Researcher: The target is a bacterial TNase-like domain-containing protein: MSYKYEYTNCKVKKIVDGDTIDIDIDLGFDCWLHNQRIRLAGIDTPESRTRNIDEKALGLAAKRRLKEVCKGTIKLVSHGRDKYGRILGTIFTPEGTDICFLLIEEGHAVEYHGGTKKIWA

The starting nanobody, numbered sequentially like the target, is: QVQLQESGGGLVQAGGSLRLSCAASGSISSLLVVGWYRQAPGKLRELVAAIFRGGDTYYADSVKGRFTISRDNAKNTVYLQMNSLKAEDTAVYYCNARELRQRRLIAYWGQGTQVTVSS

Here is the predicted structure of the unmutated complex.
Amino acid sequence: MSYKYEYTNCKVKKIVDGDTIDIDIDLGFDCWLHNQRIRLAGIDTPESRTRNIDEKALGLAAKRRLKEVCKGTIKLVSHGRDKYGRILGTIFTPEGTDICFLLIEEGHAVEYHGGTKKIWA
Amino acid sequence: QVQLQESGGGLVQAGGSLRLSCAASGSISSLLVVGWYRQAPGKLRELVAAIFRGGDTYYADSVKGRFTISRDNAKNTVYLQMNSLKAEDTAVYYCNARELRQRRLIAYWGQGTQVTVSS
Repeated sequence: MSYKYEYTNCKVKKIVDGDTIDIDIDLGFDCWLHNQRIRLAGIDTPESRTRNIDEKALGLAAKRRLKEVCKGTIKLVSHGRDKYGRILGTIFTPEGTDICFLLIEEGHAVEYHGGTKKIWA
Repeated sequence: QVQLQESGGGLVQAGGSLRLSCAASGSISSLLVVGWYRQAPGKLRELVAAIFRGGDTYYADSVKGRFTISRDNAKNTVYLQMNSLKAEDTAVYYCNARELRQRRLIAYWGQGTQVTVSS
């Protein structure tokens, strides 16, 4: 099920990495899911917590860029959970910008749909 | 295969300016990111500034407000304008680029250009 479940009022709590965030999700009816970890669907960014200093620098840049774009409220389209229990999701600005696609377009991320990860050397 | 050639380094007094150039042997518009790293003797290499394919820029806190990265796609060149230079900016500056080739990210490095800031 792709793009079936949309949540228009999500508050960003933490930028974990360039492709991973923690958010609070408004379910309506005064119900919220708090501190839900979202893995950004279809993308891979450099790891910001690696011992490889060249990859780490690019990972920190991607993380910083994601923080800049994710100020305030975002929309989540949930694609289910991954094998680690994170929500696999696409996120949008209130203006409708696909943040996952933006990161790819800007060069911070590459397409990734599972399998062999890209090497950020 | 992309080759990167730095130029514009040299000796400059504190408070002065230099402009580094990184000329690429191929189109830079398809590179994901082009950046400048620096390494002083006995220190770890650090990312100083980067310009991403979409035009976004990144600066280390130590150079923010003093350094400006830019690119000229027609000349396949990325520039680092360094203003208000300080002794601690003394280092070898390396141009670096990342390219996505099919299933791999490939890193390219220049040979480096020395920047020396005298007190």

Modeller: Every structure and change in binding here comes from a computational model, and none is an experimental observation.

Researcher: The first step pairs Y58S with R103E. The binder's Tyr58, in CDR2, rests on target Ala61, while its Arg103, in CDR3, grazes target Lys118.

Modeller: The pair is inferior by the score, so the starting design stays the incumbent. Ser58 hydrogen-bonds to target Arg64, and Glu103 still only grazes Lys118. The new bond may not repay the lost aromatic packing, but neither substitution is tested alone.

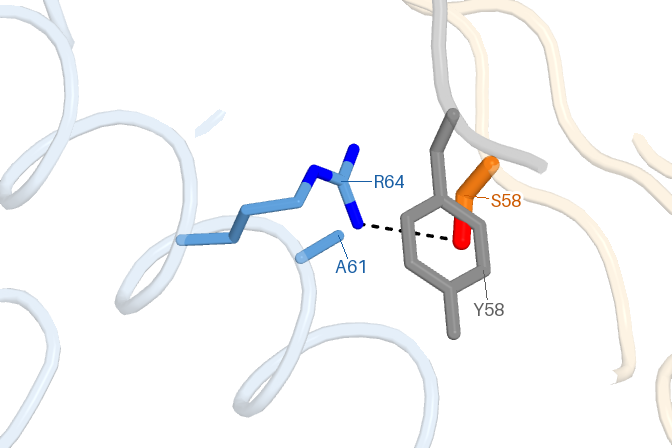
Y58S beside target Ala61 and Arg64, with the old side chain gray, the new one orange and target residues blue. Each close-up shows one of several predicted models, with close polar atoms joined by dashes; some don't hold up in repeat predictions, and the text doesn't count them.

Researcher: What about A107L? The binder's Ala107, in CDR3, has no lasting contact with the target.

Modeller: It is expected to hurt. Leu107 finds no steady partner either, so the contacts leave this unexplained.

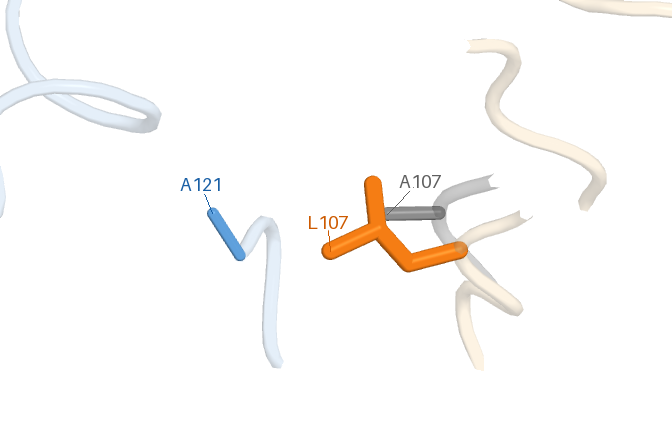
A107L with target Ala121.

Researcher: Next come R103Y and L105F in CDR3. Arg103 brushes target Lys118, and the binder's Leu105 lies against target Lys118, Ile119 and Trp120.

Modeller: The calculation disfavors them. Tyr103 just skims Lys118 and Ile119. Phe105 keeps Trp120 and forms a backbone-to-backbone hydrogen bond with Ile119, but loses the packing on Lys118 and Ile119. Two rings may fit this stretch poorly, though their effects cannot be separated.

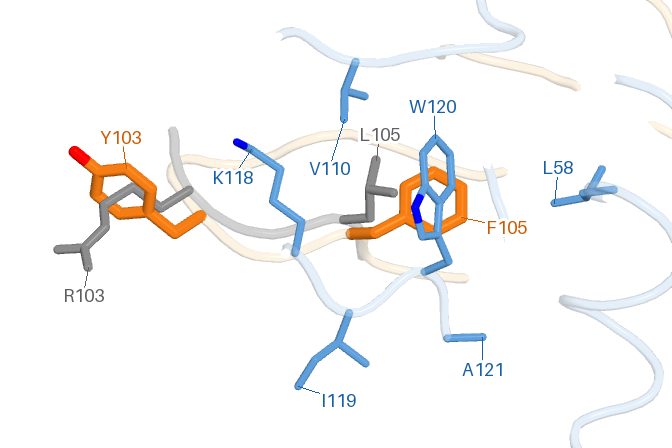
L105F and R103Y with target residues including Lys118, Ile119 and Trp120.

Researcher: How does L32A fare? Leu32, in CDR1, sits against target Gly107.

Modeller: That variant is expected to be a weaker binder. Ala32 still meets Gly107. In CDR3, Arg103 gains a salt bridge with target Glu111, and Leu105 trades target Ile119 for Val110. Alanine probably fills too little of the space over a glycine, which has no side chain to offer.

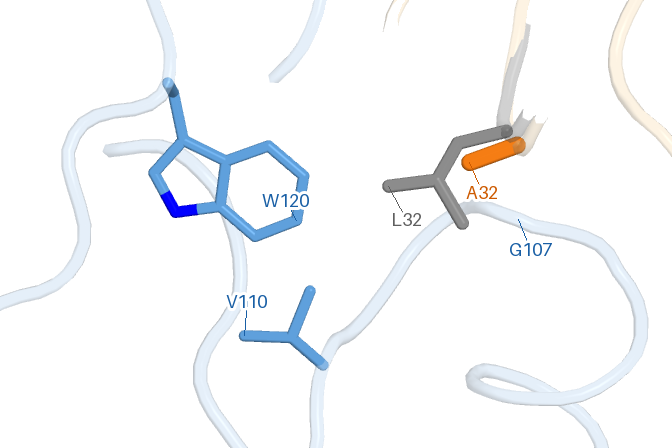
L32A with target Gly107, Val110 and Trp120.

Researcher: And Y59F, at a CDR2 tyrosine with no consistent target contact?

Modeller: The score is essentially unchanged, and the incumbent stays. Phe59 also makes no steady contact, so the missing hydroxyl probably has no job at the interface.

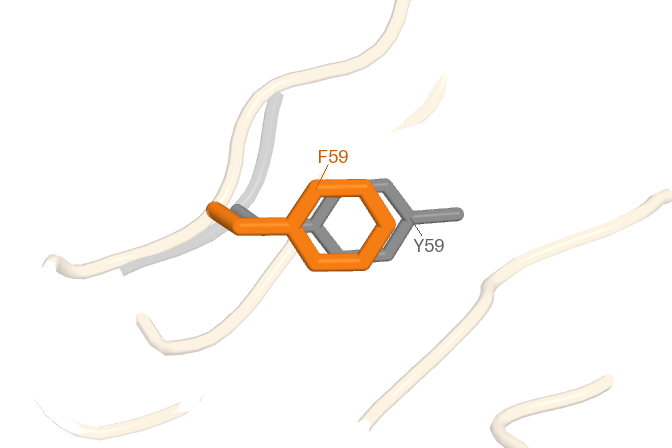
Y59F, with no target residue near enough to draw.

Researcher: Now R53L in CDR2. The binder's Arg53 hydrogen-bonds to the backbone of target Ile104, and its own backbone pairs with that of target Glu106.

Modeller: This is disfavored by the calculation. Leu53 keeps no steady contact at all. Arginine can donate hydrogen bonds to carbonyls exposed at the end of a helix, whereas a leucine side chain cannot, and losing that anchor plausibly loosens the backbone pairing too.

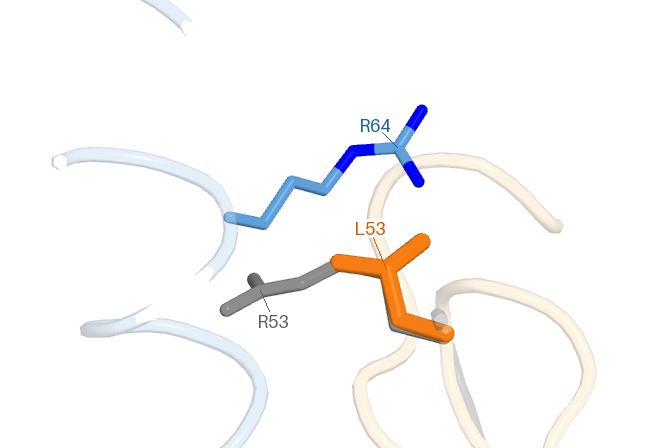
R53L near target Arg64, with the old binder laid onto the new pose.

Researcher: What does R98K do? Arg98, in CDR3, packs against target Leu58 and Ala121.

Modeller: It is expected to help, and this variant becomes the incumbent. Lys98 keeps Leu58 and touches target Trp120 in place of Ala121. With the charge preserved, the likely advantage is a slimmer tip that fits more easily among these nonpolar residues.

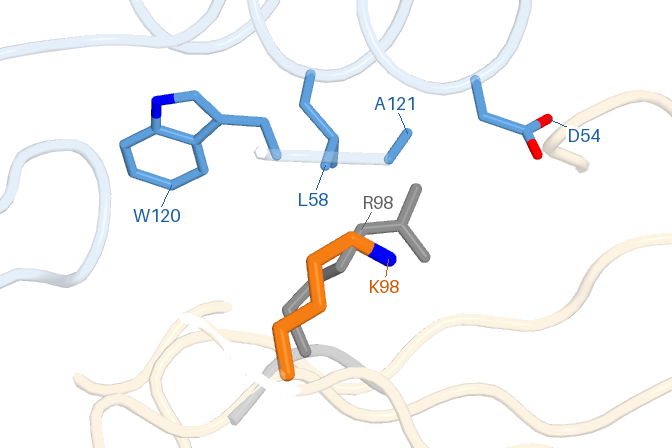
R98K with target Asp54, Leu58, Trp120 and Ala121.

Researcher: Then K98Y, replacing the lysine that lies on target Leu58 and Trp120?

Modeller: The result is far inferior by the score. Tyr98 touches Leu58, Trp120 and Ala121, and framework Trp109 meets target Asp54. However, the binder's Arg53 loses a hydrogen bond to the backbone of target Glu105, and its Asp56 sits near the like-charged target Glu106. A rigid ring may nudge the binder enough to disturb CDR2, and the positive charge is gone too.

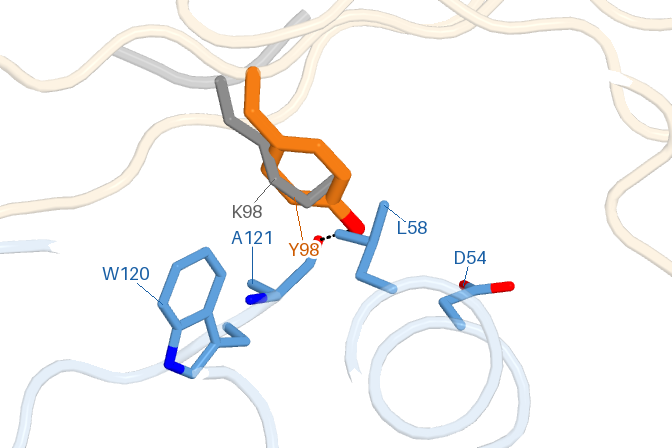
K98Y with target Asp54, Leu58, Trp120 and Ala121.

Researcher: Consider F52N with K98M. Phe52, in CDR2, covers target Leu58, Ala61 and His108, and Lys98 contacts Leu58 and Trp120.

Modeller: A much weaker binder is expected. The model cannot place it on the target with confidence, so there are no new contacts to read. Replacing a ring with a small polar amide could strip a hydrophobic anchor, but the loss of lysine's charge may matter as well.

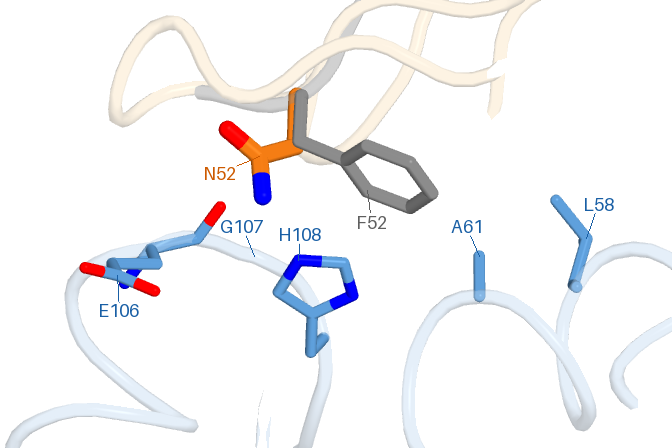
F52N laid onto the earlier design's pose, with target residues including Leu58, Ala61 and His108.

Researcher: What about F52G with D56N? Phe52 has those same partners, while Asp56, also in CDR2, forms a salt bridge with target Arg64 and a hydrogen bond with target His108.

Modeller: The calculation strongly disfavors the pair, and again no reliable pose emerges. Glycine removes the ring, and asparagine removes the charge a salt bridge needs. Both variants lacking Phe52 fare badly, which suggests it matters, although each carries a second substitution.

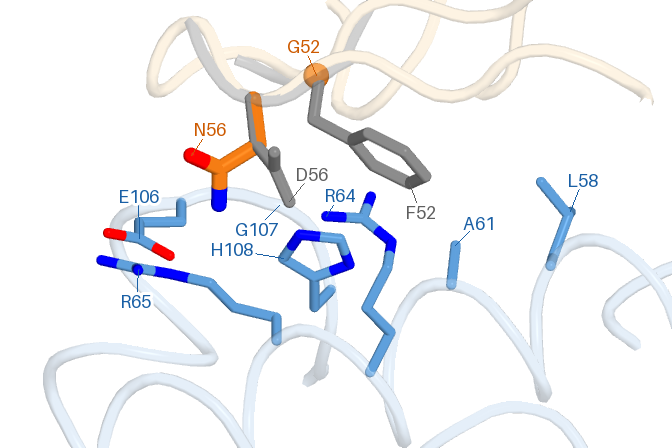
D56N and F52G laid onto the earlier design's pose, with target residues including Leu58, Ala61, Arg64 and His108.

Researcher: Next is R53I. In the incumbent, Arg53 bonds to the backbones of target Ile104 and Glu105, and pairs backbone to backbone with Glu106.

Modeller: It is expected to hurt. The binder adopts a different pose, with Ile53 against target Leu60 and Arg64. As with leucine, a nonpolar side chain apparently cannot hold CDR2 at the helix end.

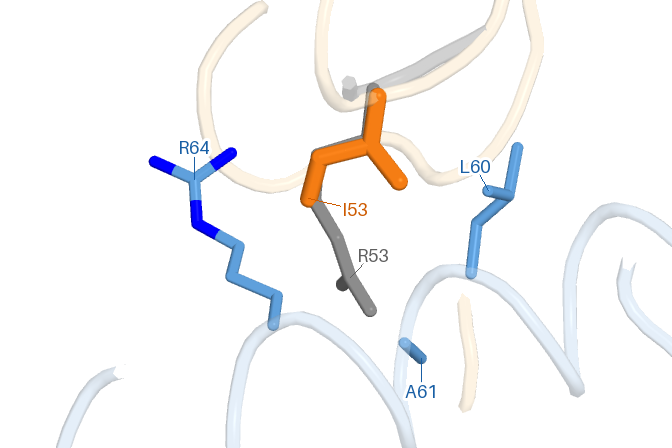
R53I with target Leu60, Ala61 and Arg64, the old binder laid onto the new pose.

Researcher: And its neighbor, with G54R? The binder's Gly54 shares a backbone hydrogen bond with target Glu106.

Modeller: That is far inferior by the score. Arg54 packs on target Glu105 and Glu106 and forms a salt bridge with Glu105, but the backbone bond disappears. The binder's Asp56 loses its bridge to target Arg64 and lies near Glu106, while framework Leu44 leaves target Ile53. Glycine probably permits a close approach that a new charge pair cannot replace.

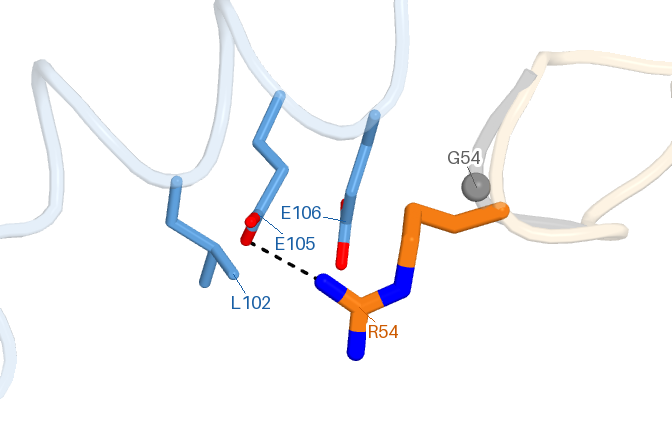
G54R with target Leu102, Glu105 and Glu106.

Researcher: Now L100V with R103G, both in CDR3. Leu100 rests on target Val110, and Arg103 only skims target Lys118.

Modeller: The calculation favors this pair, making it the incumbent. Val100 keeps Val110, and the backbone of Gly103 hydrogen-bonds to Lys118. Removing a positive side chain beside a lysine, and making the loop more flexible, may allow that bond. Still, neither substitution can take the credit alone.

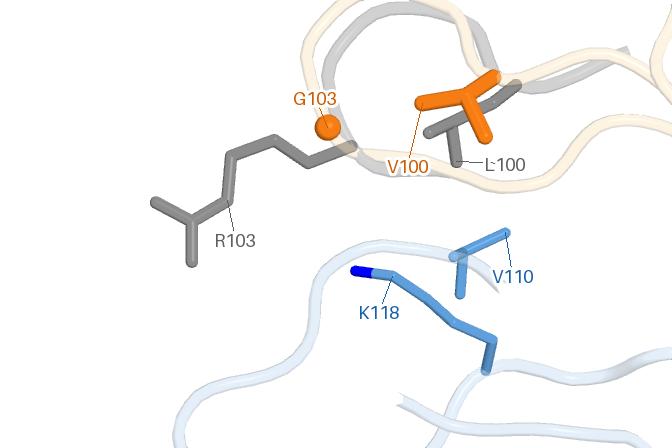
L100V and R103G with target Val110 and Lys118.

Researcher: What happens with K98H? Here Lys98 packs on target Leu58.

Modeller: It is expected to hurt badly, and the model finds no dependable placement for the binder. Histidine, like tyrosine, puts a largely uncharged ring where a flexible, positive chain was. Either shape or charge could be responsible.

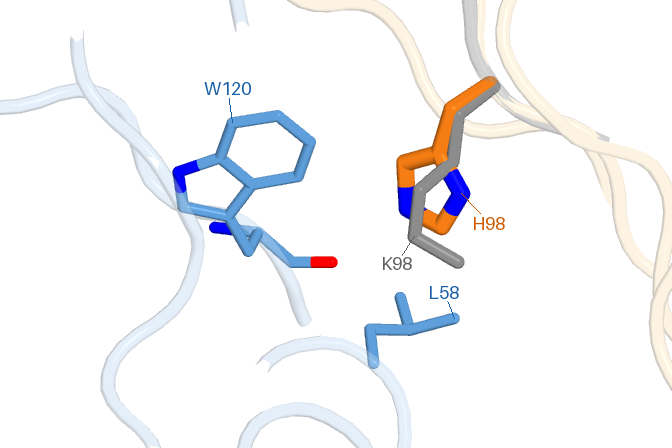
K98H laid onto the earlier design's pose, with target Leu58 and Trp120.

Researcher: How about V100F, where the binder's valine touches target Val110?

Modeller: This is expected to be a stronger binder and takes over as the incumbent. Phe100 reaches both Val110 and Lys118. The binder's Leu32 also gains Val110, although its Leu105 gives up Lys118. The broad ring likely bridges the valine and the lysine's hydrocarbon stem, covering more nonpolar surface.

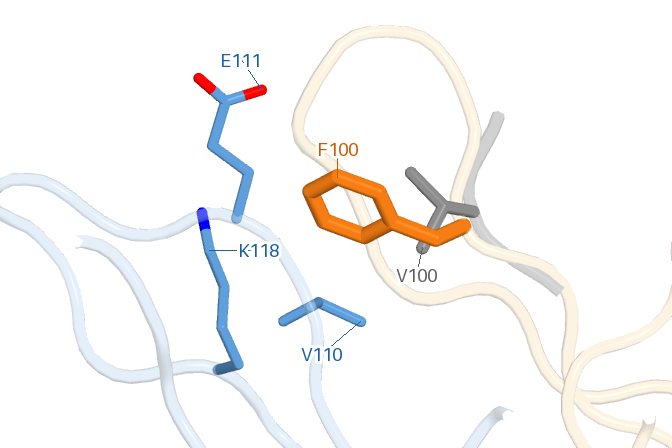
V100F with target Val110, Glu111 and Lys118.

Researcher: Then L32V with F100L? Leu32 now contacts target Gly107 and Val110, and Phe100 spans Val110 and Lys118.

Modeller: Together they are heavily disfavored by the calculation. Val32 keeps Gly107 but exchanges Val110 for target Trp120. Leu100 holds only Val110, and the binder's Leu105 picks up target Ile119. Shrinking both side chains probably thins the packing around Val110, though each one's share is unknown.

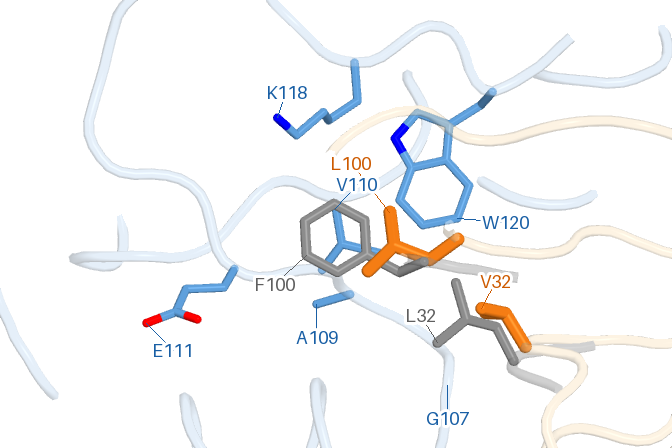
L32V and F100L with target residues including Gly107, Val110, Lys118 and Trp120.

Researcher: What of L32R with Y58T? Leu32 lies on target Gly107 and Val110, and the binder's Tyr58 on target Ala57 and Ala61.

Modeller: The variant is inferior by the score. Arg32 keeps Gly107 and hydrogen-bonds to the backbone of target Ile104, but loses Val110. Thr58 retains only Ala61. The binder's Lys98 and Phe100 gain target Trp120 and Glu111, respectively. Lost nonpolar packing at either substituted position may outweigh these additions.

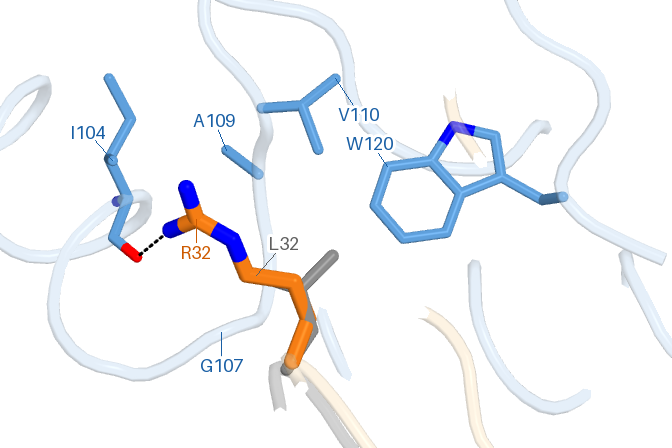
L32R with target residues including Ile104, Gly107 and Val110.

Researcher: And A107S? The binder's Ala107 still has no regular partner on the target.

Modeller: It is expected to make little difference, so the incumbent is kept. Ser107 makes no steady contact, though Lys98 gains a hydrogen bond to the backbone of target Trp120. Given the earlier leucine result, this position may simply prefer small residues.

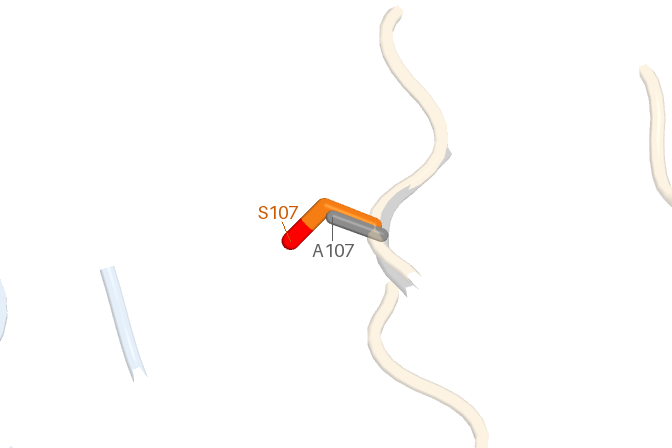
A107S, with no target residue near enough to draw.

Researcher: What about Y58R, replacing the tyrosine that covers target Ala57 and Ala61?

Modeller: A far weaker binder is expected. The pose changes, and Arg58 forms a salt bridge with target Glu55. Two alanines on a helix offer a flat, nonpolar surface that presumably suits a ring better than a charged chain, consistent with the serine and threonine variants.

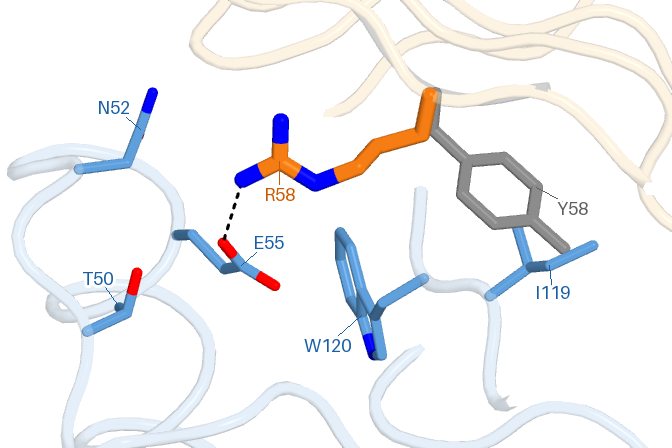
Y58R with target residues including Thr50, Asn52 and Glu55, the old binder laid onto the new pose.

Researcher: Which design comes out best overall?

Modeller: The one carrying R98K, R103G and, by way of valine, L100F. It is far superior to the start by the score, and its interface is predicted with confidence.

Its sequence is: QVQLQESGGGLVQAGGSLRLSCAASGSISSLLVVGWYRQAPGKLRELVAAIFRGGDTYYADSVKGRFTISRDNAKNTVYLQMNSLKAEDTAVYYCNAKEFRQGRLIAYWGQGTQVTVSS

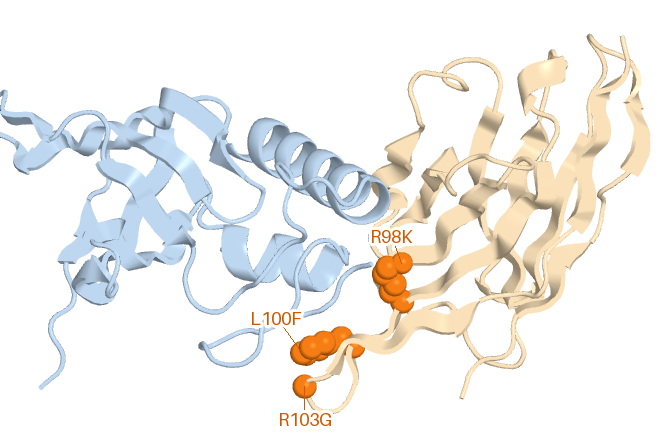
The whole final complex, with the target pale blue, the binder pale orange and side chains that differ from the start as orange spheres.

Researcher: So what does this target want from a binder?

Modeller: The predictions favor nonpolar cover on two surfaces. On the target helix bearing Ala57, Leu58 and Ala61, that means the binder's aromatic Phe52 and Tyr58, framework Leu47 and the slender Lys98. Around target Gly107, Val110, Lys118 and Trp120, it means the binder's Leu32, Leu105 and a ring at position 100.

They also favor specific polar anchors. The binder's Arg53 and Gly54 hold the target backbone from Ile104 to Glu106, its Asp56 engages target Arg64 and His108, and its Gly103 offers a backbone bond to target Lys118. Framework Arg45 pairs with target Asp54, though no step tests it.

In the binder, the predictions argue against rings at 98, nonpolar replacements at 53, bulk at 54 or 107, and smaller or charged residues at 32, 52 and 58, with some of that evidence coming from paired substitutions. A new salt bridge or hydrogen bond is not favored when it costs existing packing or backbone pairing.